The antibody Fv followed here covers a helical surface of Caenorhabditis dynein light chain, where leucine and phenylalanine side chains lie among charged and polar neighbours.

Target sequence: MLAMARKKLSLRRKESRKWREPPEKALRFENVIIQDTNLPFEQVEESKKMLGDALQLCGIENEIASFMKRKFDAKYGGHWQCVVGRNFGSHLDPIQFIHFTVSKISVILFR

Starting Fv: VH: QVQLQESGPGLVKPSQTLSLTCSFSGFSGSIADMEFGWIRQPSGKGLEWLAYISPSGTTYYNPSLKSRLTISKDTSKNQVSLKITSVTAADTAVYFCARGIDQILDYWGQGTLVTVSS VL: DIQMTQSTSSLSASVGDRVTITCRASQRIKDELAWYQQKPGKAVKLLIYYASLRKSGVPSRFSGSGSGTDYTLTISSLQQEDFATYFCQQSYSFPWTFGQGTKLEIK

Predicted structure:
């Protein structure tokens, strides 16, 4: 029986950014990379779709964060938190989490 | 560069079947996992939602036209279709297709006018 | 069915004005509301989704607010290109329904 593991996330504040394409609809969402997670595979796949939707609809990082939190709360319940940005540090001890990278943006969902 | 373009017959006689297509372009990939809707607008009137097809292919129809509507995707042609059977003059309208993201209609075509007249 | 009511069918305004357009749902729709802009002969444009989130590329002078049954679209400083008809739409339940529209005209 595997014990529930808490994973300490360490993100570099000044990581190199990947610039997203201009708003003129260079829609490229195939490049979502899962950096780390303790979510089940099915939830990981569902969350990639949700992030793809957010990236197509939202114009700025806090809107992506709001979209993702809203979708996670609705689908999985609870009080999820979301951080989205290009360069930031973090130290988190979450019970559940997923860390995406897409182009120049990091997205962390946790509770 | 996302583009939707409606294509239809322009003129249809009463009791016939109206067939519309929507071509989707300006991206690489398939429409297989995409969502689409059809909306119409009679002259000088408001917008009326007609049909929606989900990423999984589940279809939803406006109950006021439910038995007359069919929405479908043709992934080989990157086209979405709408059929309306047994048309009457009340079906005269501009018809729009739209791409959906999370049930949000974020890109619309320019519309195509369909006139039902004898 | 959920009825969407835009109580004002037409507004007159001048460039630079702040304009507020309202939309009321016949029941709670949990912020699943969109605002659209329509000009004659043009594709309809999405402005706002989930009641308050701005579509990418939409100018910041457009904002949405409200909750429950009462929603508003605000244009903070009206521009020449903003004269159009504006529709709200709920996507909370099928059938999806639109408000009747509010035509914004030059004064």
């Amino acid at each position: 029986m595997l014990a529930m593991a808490r994973k300490k996330l360490s993100l570099r504040r000044k990581e190199s950014r990947k610039w997203r394409e201009p708003p003129e609809k260079a829609l490229r969402f195939e490049n979502v990379i899962i950096q780390d997670t303790n979510l089940p595979f099915e939830q990981v796949e569902e969350s990639k779709k949700m992030l793809g939707d957010a990236l197509q609809l939202c114009g700025i990082e806090n809107e992506i964060a709001s979209f993702m939190k809203r979708k996670f709360d609705a689908k999985y319940g609870g009080h999820w938190q979301c951080v989205v940005g290009r360069n930031f540090g973090s130290h988190l001890d979450p019970i559940q989490f997923i860390h995406f990278t897409v182009s120049k943006i990091s997205v962390i969902l946790f509770r | 560069q996302v583009q939707l373009q409606e294509s239809g017959p322009g003129l249809v006689k009463p009791s016939q079947t109206l067939s519309l297509t929507c071509s989707f372009s300006g991206f690489s990939g398939s429409i297989a996992d995409m969502e689409f809707g059809w909306i119409r607008q009679p002259s000088g009137k408001g917008l009326e939602w007609l049909a929606y097809i989900s990423p999984s292919g589940t279809t939803y129809y406006n109950p006021s036209l439910k038995s007359r509507l069919t929405i479908s995707k043709d992934t080989s042609k990157n086209q979405v279709s709408l059929k309306i059977t047994s048309v009457t003059a009340a079906d005269t309208a501009v018809y729009f297709c739209a791409r959906g993201i999370d049930q949000i209609l974020d890109y619309w075509g320019q519309g195509t006018l369909v006139t039902v007249s004898s | 069915d959920i009825q969407m009511t835009q109580s004002t069918s037409s507004l007159s305004a001048s460039v630079g004005d702040r304009v507020t357009i309202t939309c009321r749902a016949s029941q709670r729709i949990k912020d699943e509301l969109a605002w659209y802009q329509q000009k004659p002969g043009k594709a309809v444009k999405l402005l706002i989704y989930y009641a308050s989130l701005r579509k990418s590329g939409v100018p910041s002078r457009f904002s949405g607010s409200g909750s429950g049954t009462d929603y508003t679209l605000t244009i903070s400083s009206l521009q020449q290109e903003d004269f159009a008809t504006y529709f709200c739409q709920q996507s909370y339940s099928f059938p999806w329904t639109f408000g009747q529209g509010t035509k914004l005209e030059i004064k």

Binder residues are prefixed H: (heavy chain) or L: (light chain), target residues have no prefix, and numbering is sequential along each chain. Every structure, gain, loss and tie here is computed rather than measured. Each variant is built on the best design so far, called the reference, and compared with it.

We begin with H:D102K + L:K55L. In CDR-H3, H:D102 contacts F67 and forms a salt bridge with K71, but sits near the like-charged D53; L:K55 in CDR-L2 grazes L57. Predicted binding trails that of the reference. No reliable pose emerges, though lysine might simply trade repulsion from D53 for repulsion from K71.

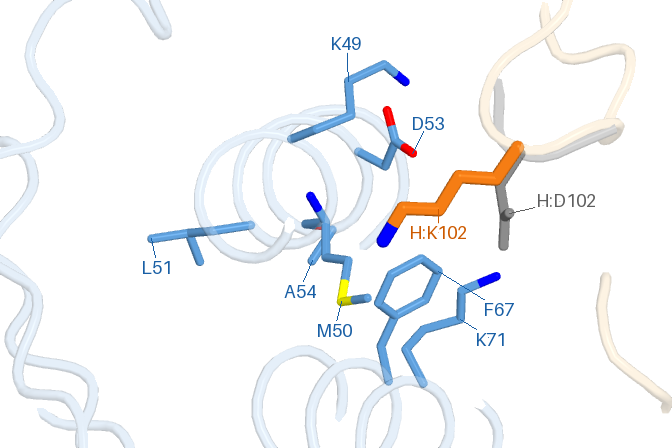
H:D102K on the earlier pose, with the old side chain gray, the new one orange, and target residues including D53, F67 and K71 blue. Only one of the repeated predictions is pictured each time, with dashes for its possible hydrogen bonds; the text goes by what most predictions agree on, which may be fewer bonds.

H:D102T + H:I104L replaces the same aspartate and a CDR-H3 neighbour resting on L57. The prediction flags a possible affinity loss. The variant cannot be placed with confidence, so contacts offer no explanation.

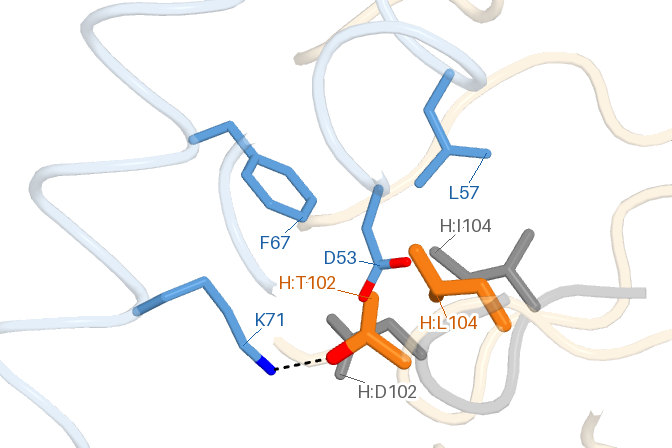
H:D102T + H:I104L beside D53, L57, F67 and K71.

H:D102S + H:D106A removes two CDR-H3 acids, the first between D53 and K71, the second against L57. This yields a tighter predicted binder, which becomes the reference. H:S102 hydrogen-bonds to D53, while H:A106 only brushes L57. CDR-L2 gains contacts with S66 and C58, plus a salt bridge from L:R54 to E63. Pairing with D53 instead of repelling it plausibly helps, although neither change is tested alone.

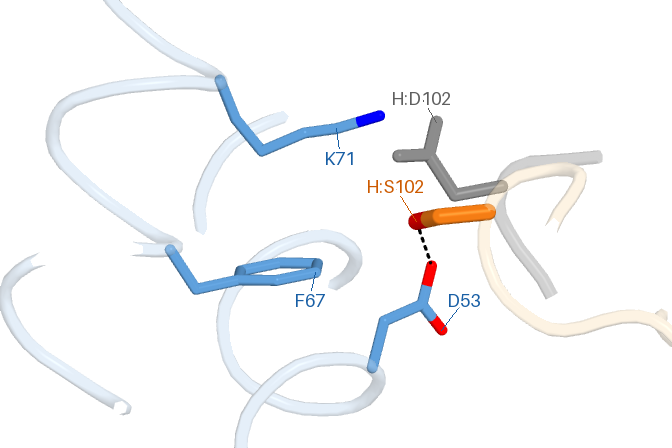
H:D102S beside D53, F67 and K71.

H:I101K + H:I104M alters two CDR-H3 isoleucines that touch L57, with H:I101 also meeting D53 and Q56. Computed affinity worsens sharply. No dependable pose results; a charge may be poorly tolerated against the nonpolar L57.

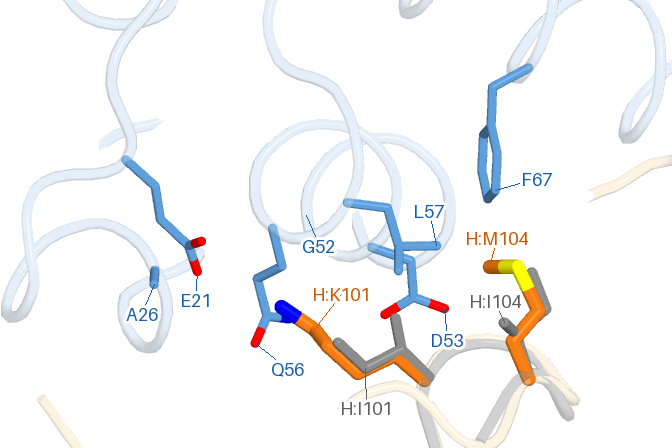
H:I101K + H:I104M on the earlier pose, near D53, Q56 and L57.

In L:K30L + L:Y49M, the old CDR-L1 lysine has a backbone hydrogen bond with R70, and the framework tyrosine lies against L57 and F67. Modelled binding surpasses that of the reference, and both changes carry forward. L:L30 makes no lasting contact, and L:M49 keeps L57. The pose shifts, breaking the E63 salt bridge but bringing framework residues L:K45, L:L47 and L:V58 onto W19 in a target loop. Covering that tryptophan may explain the gain.

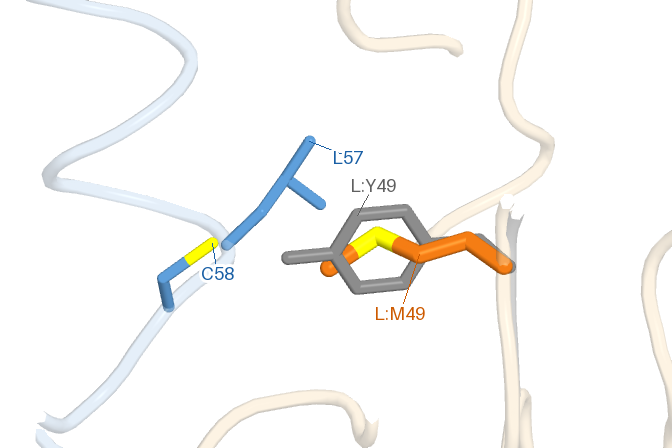
L:Y49M near L57 and C58, with the old binder laid onto the new pose.

H:F27H + L:L53H changes a CDR-H1 residue skimming E24 and a CDR-L2 leucine seated on S66 and F67. A possible drop in affinity is predicted. H:H27 still skims E24, but L:H53 meets E63 instead, and both the salt bridge from L:D31 to R70 and the packing of L:Y50 against K71 disappear. Those losses seem to outweigh new contacts elsewhere with F67 and C58.

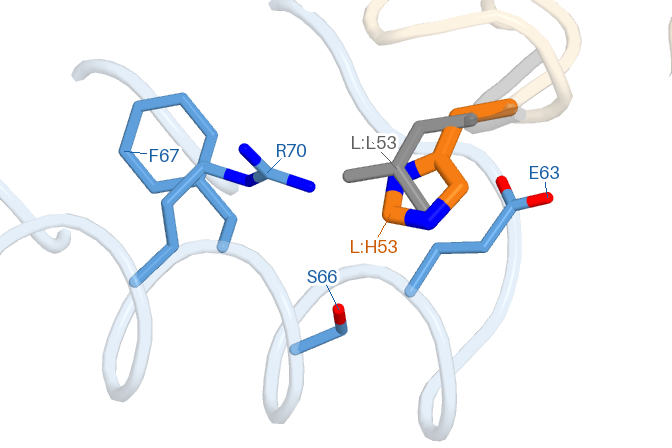
L:L53H beside E63, S66, F67 and R70.

L:Y50T + L:L53Y changes that leucine along with a CDR-L2 tyrosine that spans F67, R70 and K71, hydrogen-bonding to the last. The pair yields a much looser predicted binder. With no trustworthy pose, we can only suspect that threonine covers too little or that the new tyrosine crowds the helix.

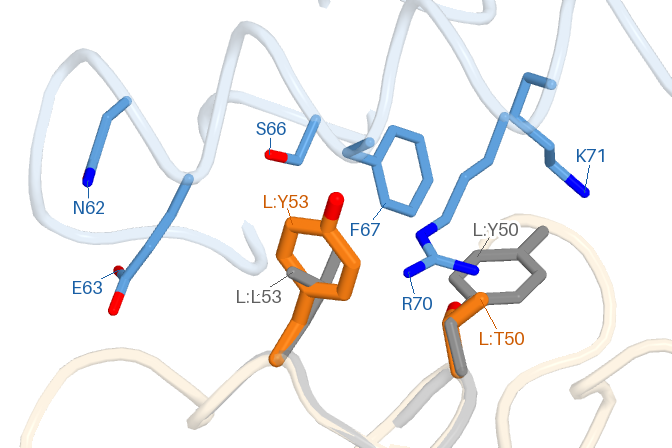
L:Y50T + L:L53Y on the earlier pose, near S66, F67, R70 and K71.

H:I101P + L:Y50L revisits the isoleucine on D53, Q56 and L57 and the tyrosine on F67, R70 and K71. Expected affinity is maintained, and the reference stays. Both new residues keep those partners, and hydrogen bonds to R70 and the E63 salt bridge appear as bonds to K71 and R17 go. Preserved packing probably makes this an even trade.

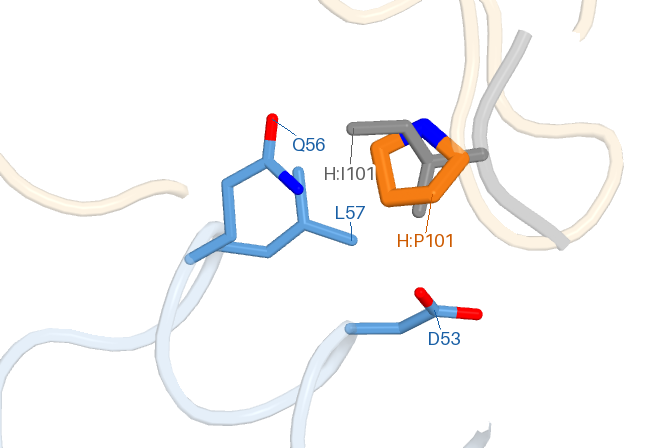
H:I101P beside D53, Q56 and L57.

L:R54L + L:S56M lies in CDR-L2. The arginine grazes L57 and E63; the serine touches P22 and C58 and shares a backbone hydrogen bond with L57. Predicted binding exceeds that of the reference, which this variant replaces. L:L54 reaches R13, while L:M56 keeps the backbone bond and lies along L57, C58 and G59. Broader nonpolar packing is a likely reason.

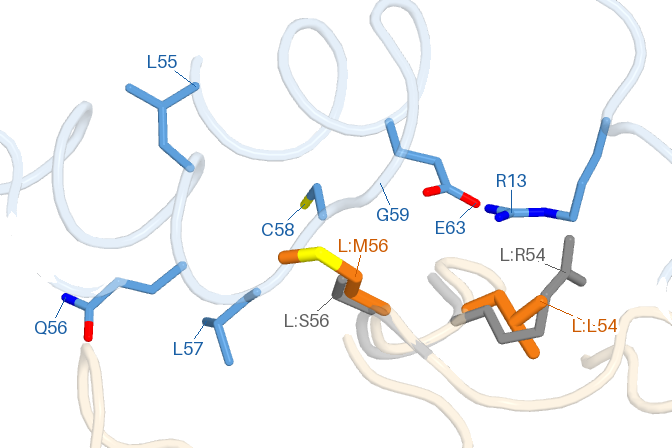
L:R54L + L:S56M beside R13, L57, C58 and G59.

L:M49N + L:Y50W changes the methionine on L57 and the tyrosine across F67, R70 and K71. The calculation flags a possible large loss of affinity. No convincing pose is found. Polar asparagine may be a poor partner for L57, or tryptophan may be too bulky for the tyrosine's place.

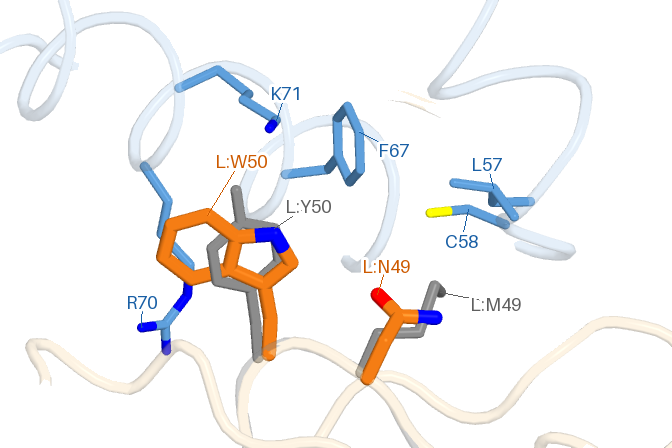
L:M49N + L:Y50W on the earlier pose, near L57, F67, R70 and K71.

H:F27V + H:R99H replaces a phenylalanine now lacking a regular partner and a CDR-H3 arginine hydrogen-bonded to Q56. This yields a binder predicted to match the reference, so neither change is kept. H:V27 brushes R28 and H:H99 lets go of Q56, suggesting that this bond contributes little.

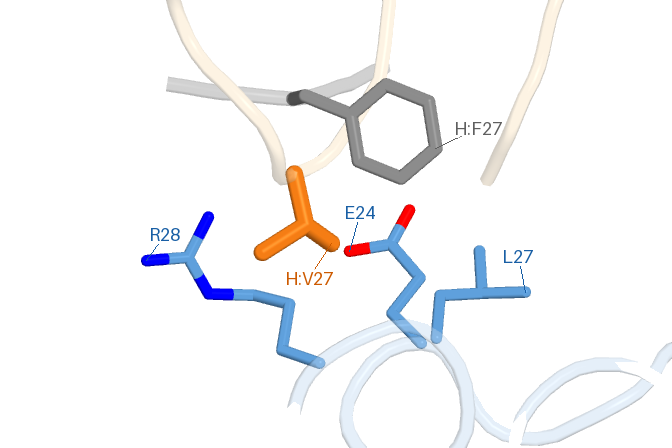
H:F27V beside E24, L27 and R28.

L:D31K + L:M49N alters the CDR-L1 aspartate paired with R70 and the methionine on L57. Modelled affinity falls steeply. The variant's placement is uncertain, but lysine could repel R70, and asparagine may again suit L57 poorly.

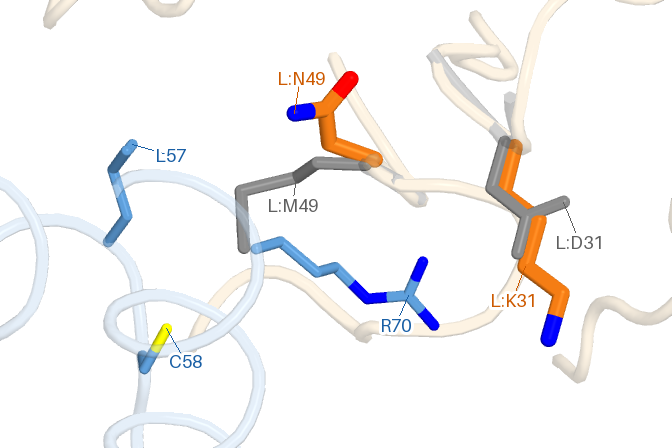
L:D31K + L:M49N on the earlier pose, near L57, C58 and R70.

H:G29S + H:S102H changes a CDR-H1 glycine without a consistent partner and the serine hydrogen-bonded to D53 and, through a backbone bond, K71. Computed binding lags far behind the reference. H:S29 still finds no partner, while H:H102 keeps both bonds and adds packing with M50, F67 and K71. Elsewhere H:F27 meets K25 and H:R99 releases Q56. These contacts do not explain so large a loss, a reminder that touching more of the target need not help.

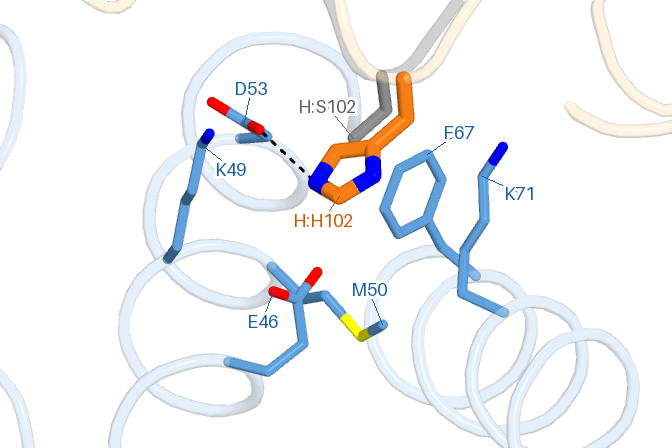
H:S102H beside M50, D53, F67 and K71.

L:Y50D + L:L53A replaces the tyrosine on F67, R70 and K71 and the leucine now on E63, S66 and F67. The prediction points to a large drop in affinity. Both new side chains only skim the helix, and the pose moves, taking L:K45 and L:L47 off W19. Shorter side chains probably leave F67 uncovered, which new contacts with C58 and E63 do not appear to offset.

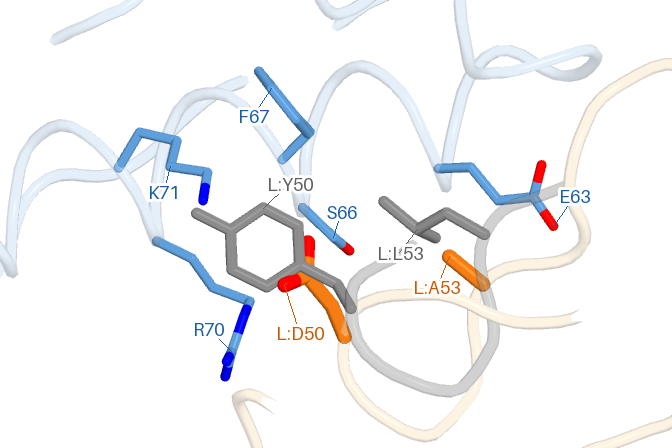
L:Y50D + L:L53A beside E63, S66, F67, R70 and K71.

H:P55E + L:M56Y changes a CDR-H2 proline against K49 and the methionine along L57, C58 and G59. The result is a binder modelled as equivalent to the reference, which stays. H:E55 still touches K49, and L:Y56 keeps the backbone bond to L57 while resting on P22, C58 and G59. Elsewhere a contact with L57 appears as others with Q56 and K71 go. Both positions seem to tolerate some variety.

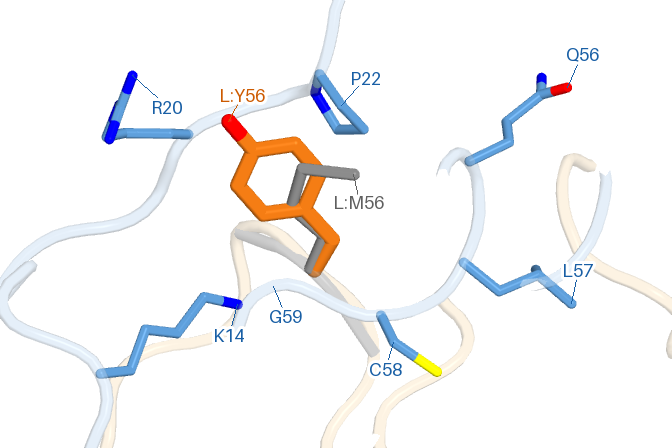
L:M56Y beside P22, L57, C58 and G59.

H:Y107D + L:L53P alters a CDR-H3 tyrosine grazing P22 and Q56 and the leucine on E63, S66 and F67. Expected affinity worsens greatly. H:D107 has no stable partner. L:P53 retains the leucine's contacts, but the pose shifts, and packing against W19 and R13 is reduced. Proline may reshape CDR-L2 enough to draw the light chain away from that target loop.

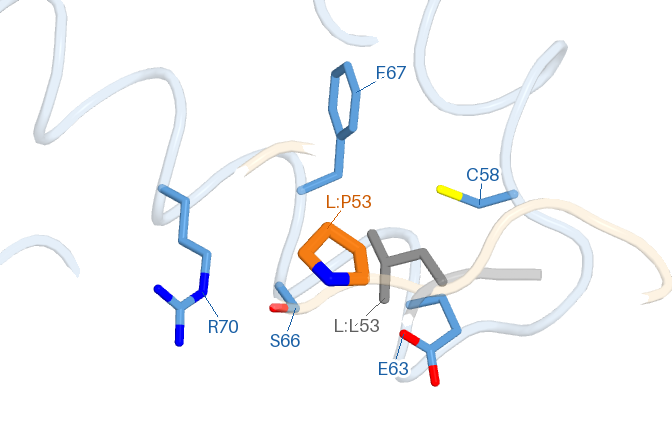
L:L53P beside E63, S66, F67 and R70.

H:S102E + H:Y107I changes the serine bonded to D53 and K71 and the same tyrosine near P22 and Q56. Predicted binding falls far short of the reference. No reliable pose is obtained, but glutamate would put a negative charge back beside D53, on a longer side chain.

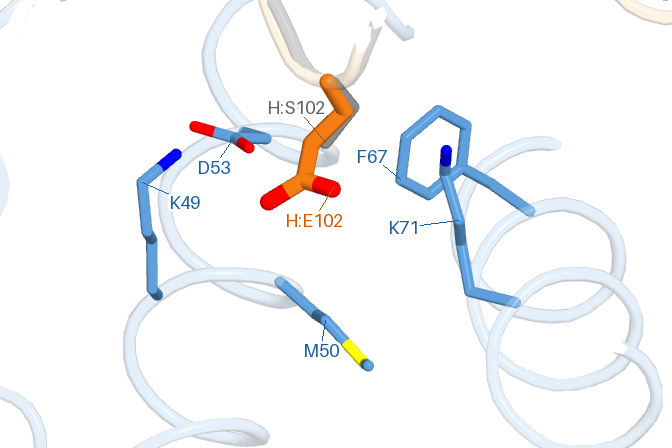
H:S102E on the earlier pose, near K49, D53, F67 and K71.

The best design overall carries H:D102S + H:D106A + L:K30L + L:Y49M + L:R54L + L:S56M. It is predicted to bind far better than the start, with moderate confidence in its modelled interface.

Final Fv: VH: QVQLQESGPGLVKPSQTLSLTCSFSGFSGSIADMEFGWIRQPSGKGLEWLAYISPSGTTYYNPSLKSRLTISKDTSKNQVSLKITSVTAADTAVYFCARGISQILAYWGQGTLVTVSS VL: DIQMTQSTSSLSASVGDRVTITCRASQRILDELAWYQQKPGKAVKLLIMYASLLKMGVPSRFSGSGSGTDYTLTISSLQQEDFATYFCQQSYSFPWTFGQGTKLEIK

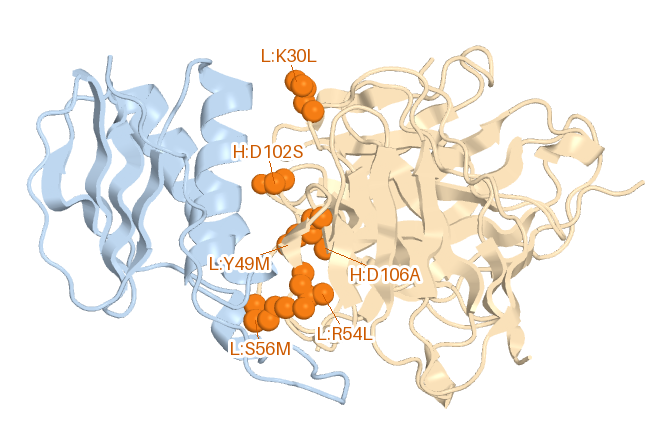
The whole final complex, with the target pale blue, the binder pale orange, and side chains that differ from the start as orange spheres.

Against this target, the predictions favor nonpolar cover over L57 and F67. H:I101, L:M49 and L:M56 surround L57, with L:M56 also bonding to its backbone, while L:Y50 and L:L53 cover F67. Tyrosine or leucine fits at L:50, isoleucine or proline at H:101, and methionine or tyrosine at L:56; leucine is preferred at L:53. Around this core, the models favor a small, neutral serine at H:102 beside D53, an acid at L:31 facing R70, and a pose that lays the light-chain framework over W19 and L:L54 against R13.

Because the changes come in pairs, blame for any one is tentative. Still, the predictions advise against charged or larger residues at H:102, lysine at H:101 or L:31, asparagine at L:49, small polar residues or tryptophan at L:50, and changes that pull the light chain off W19.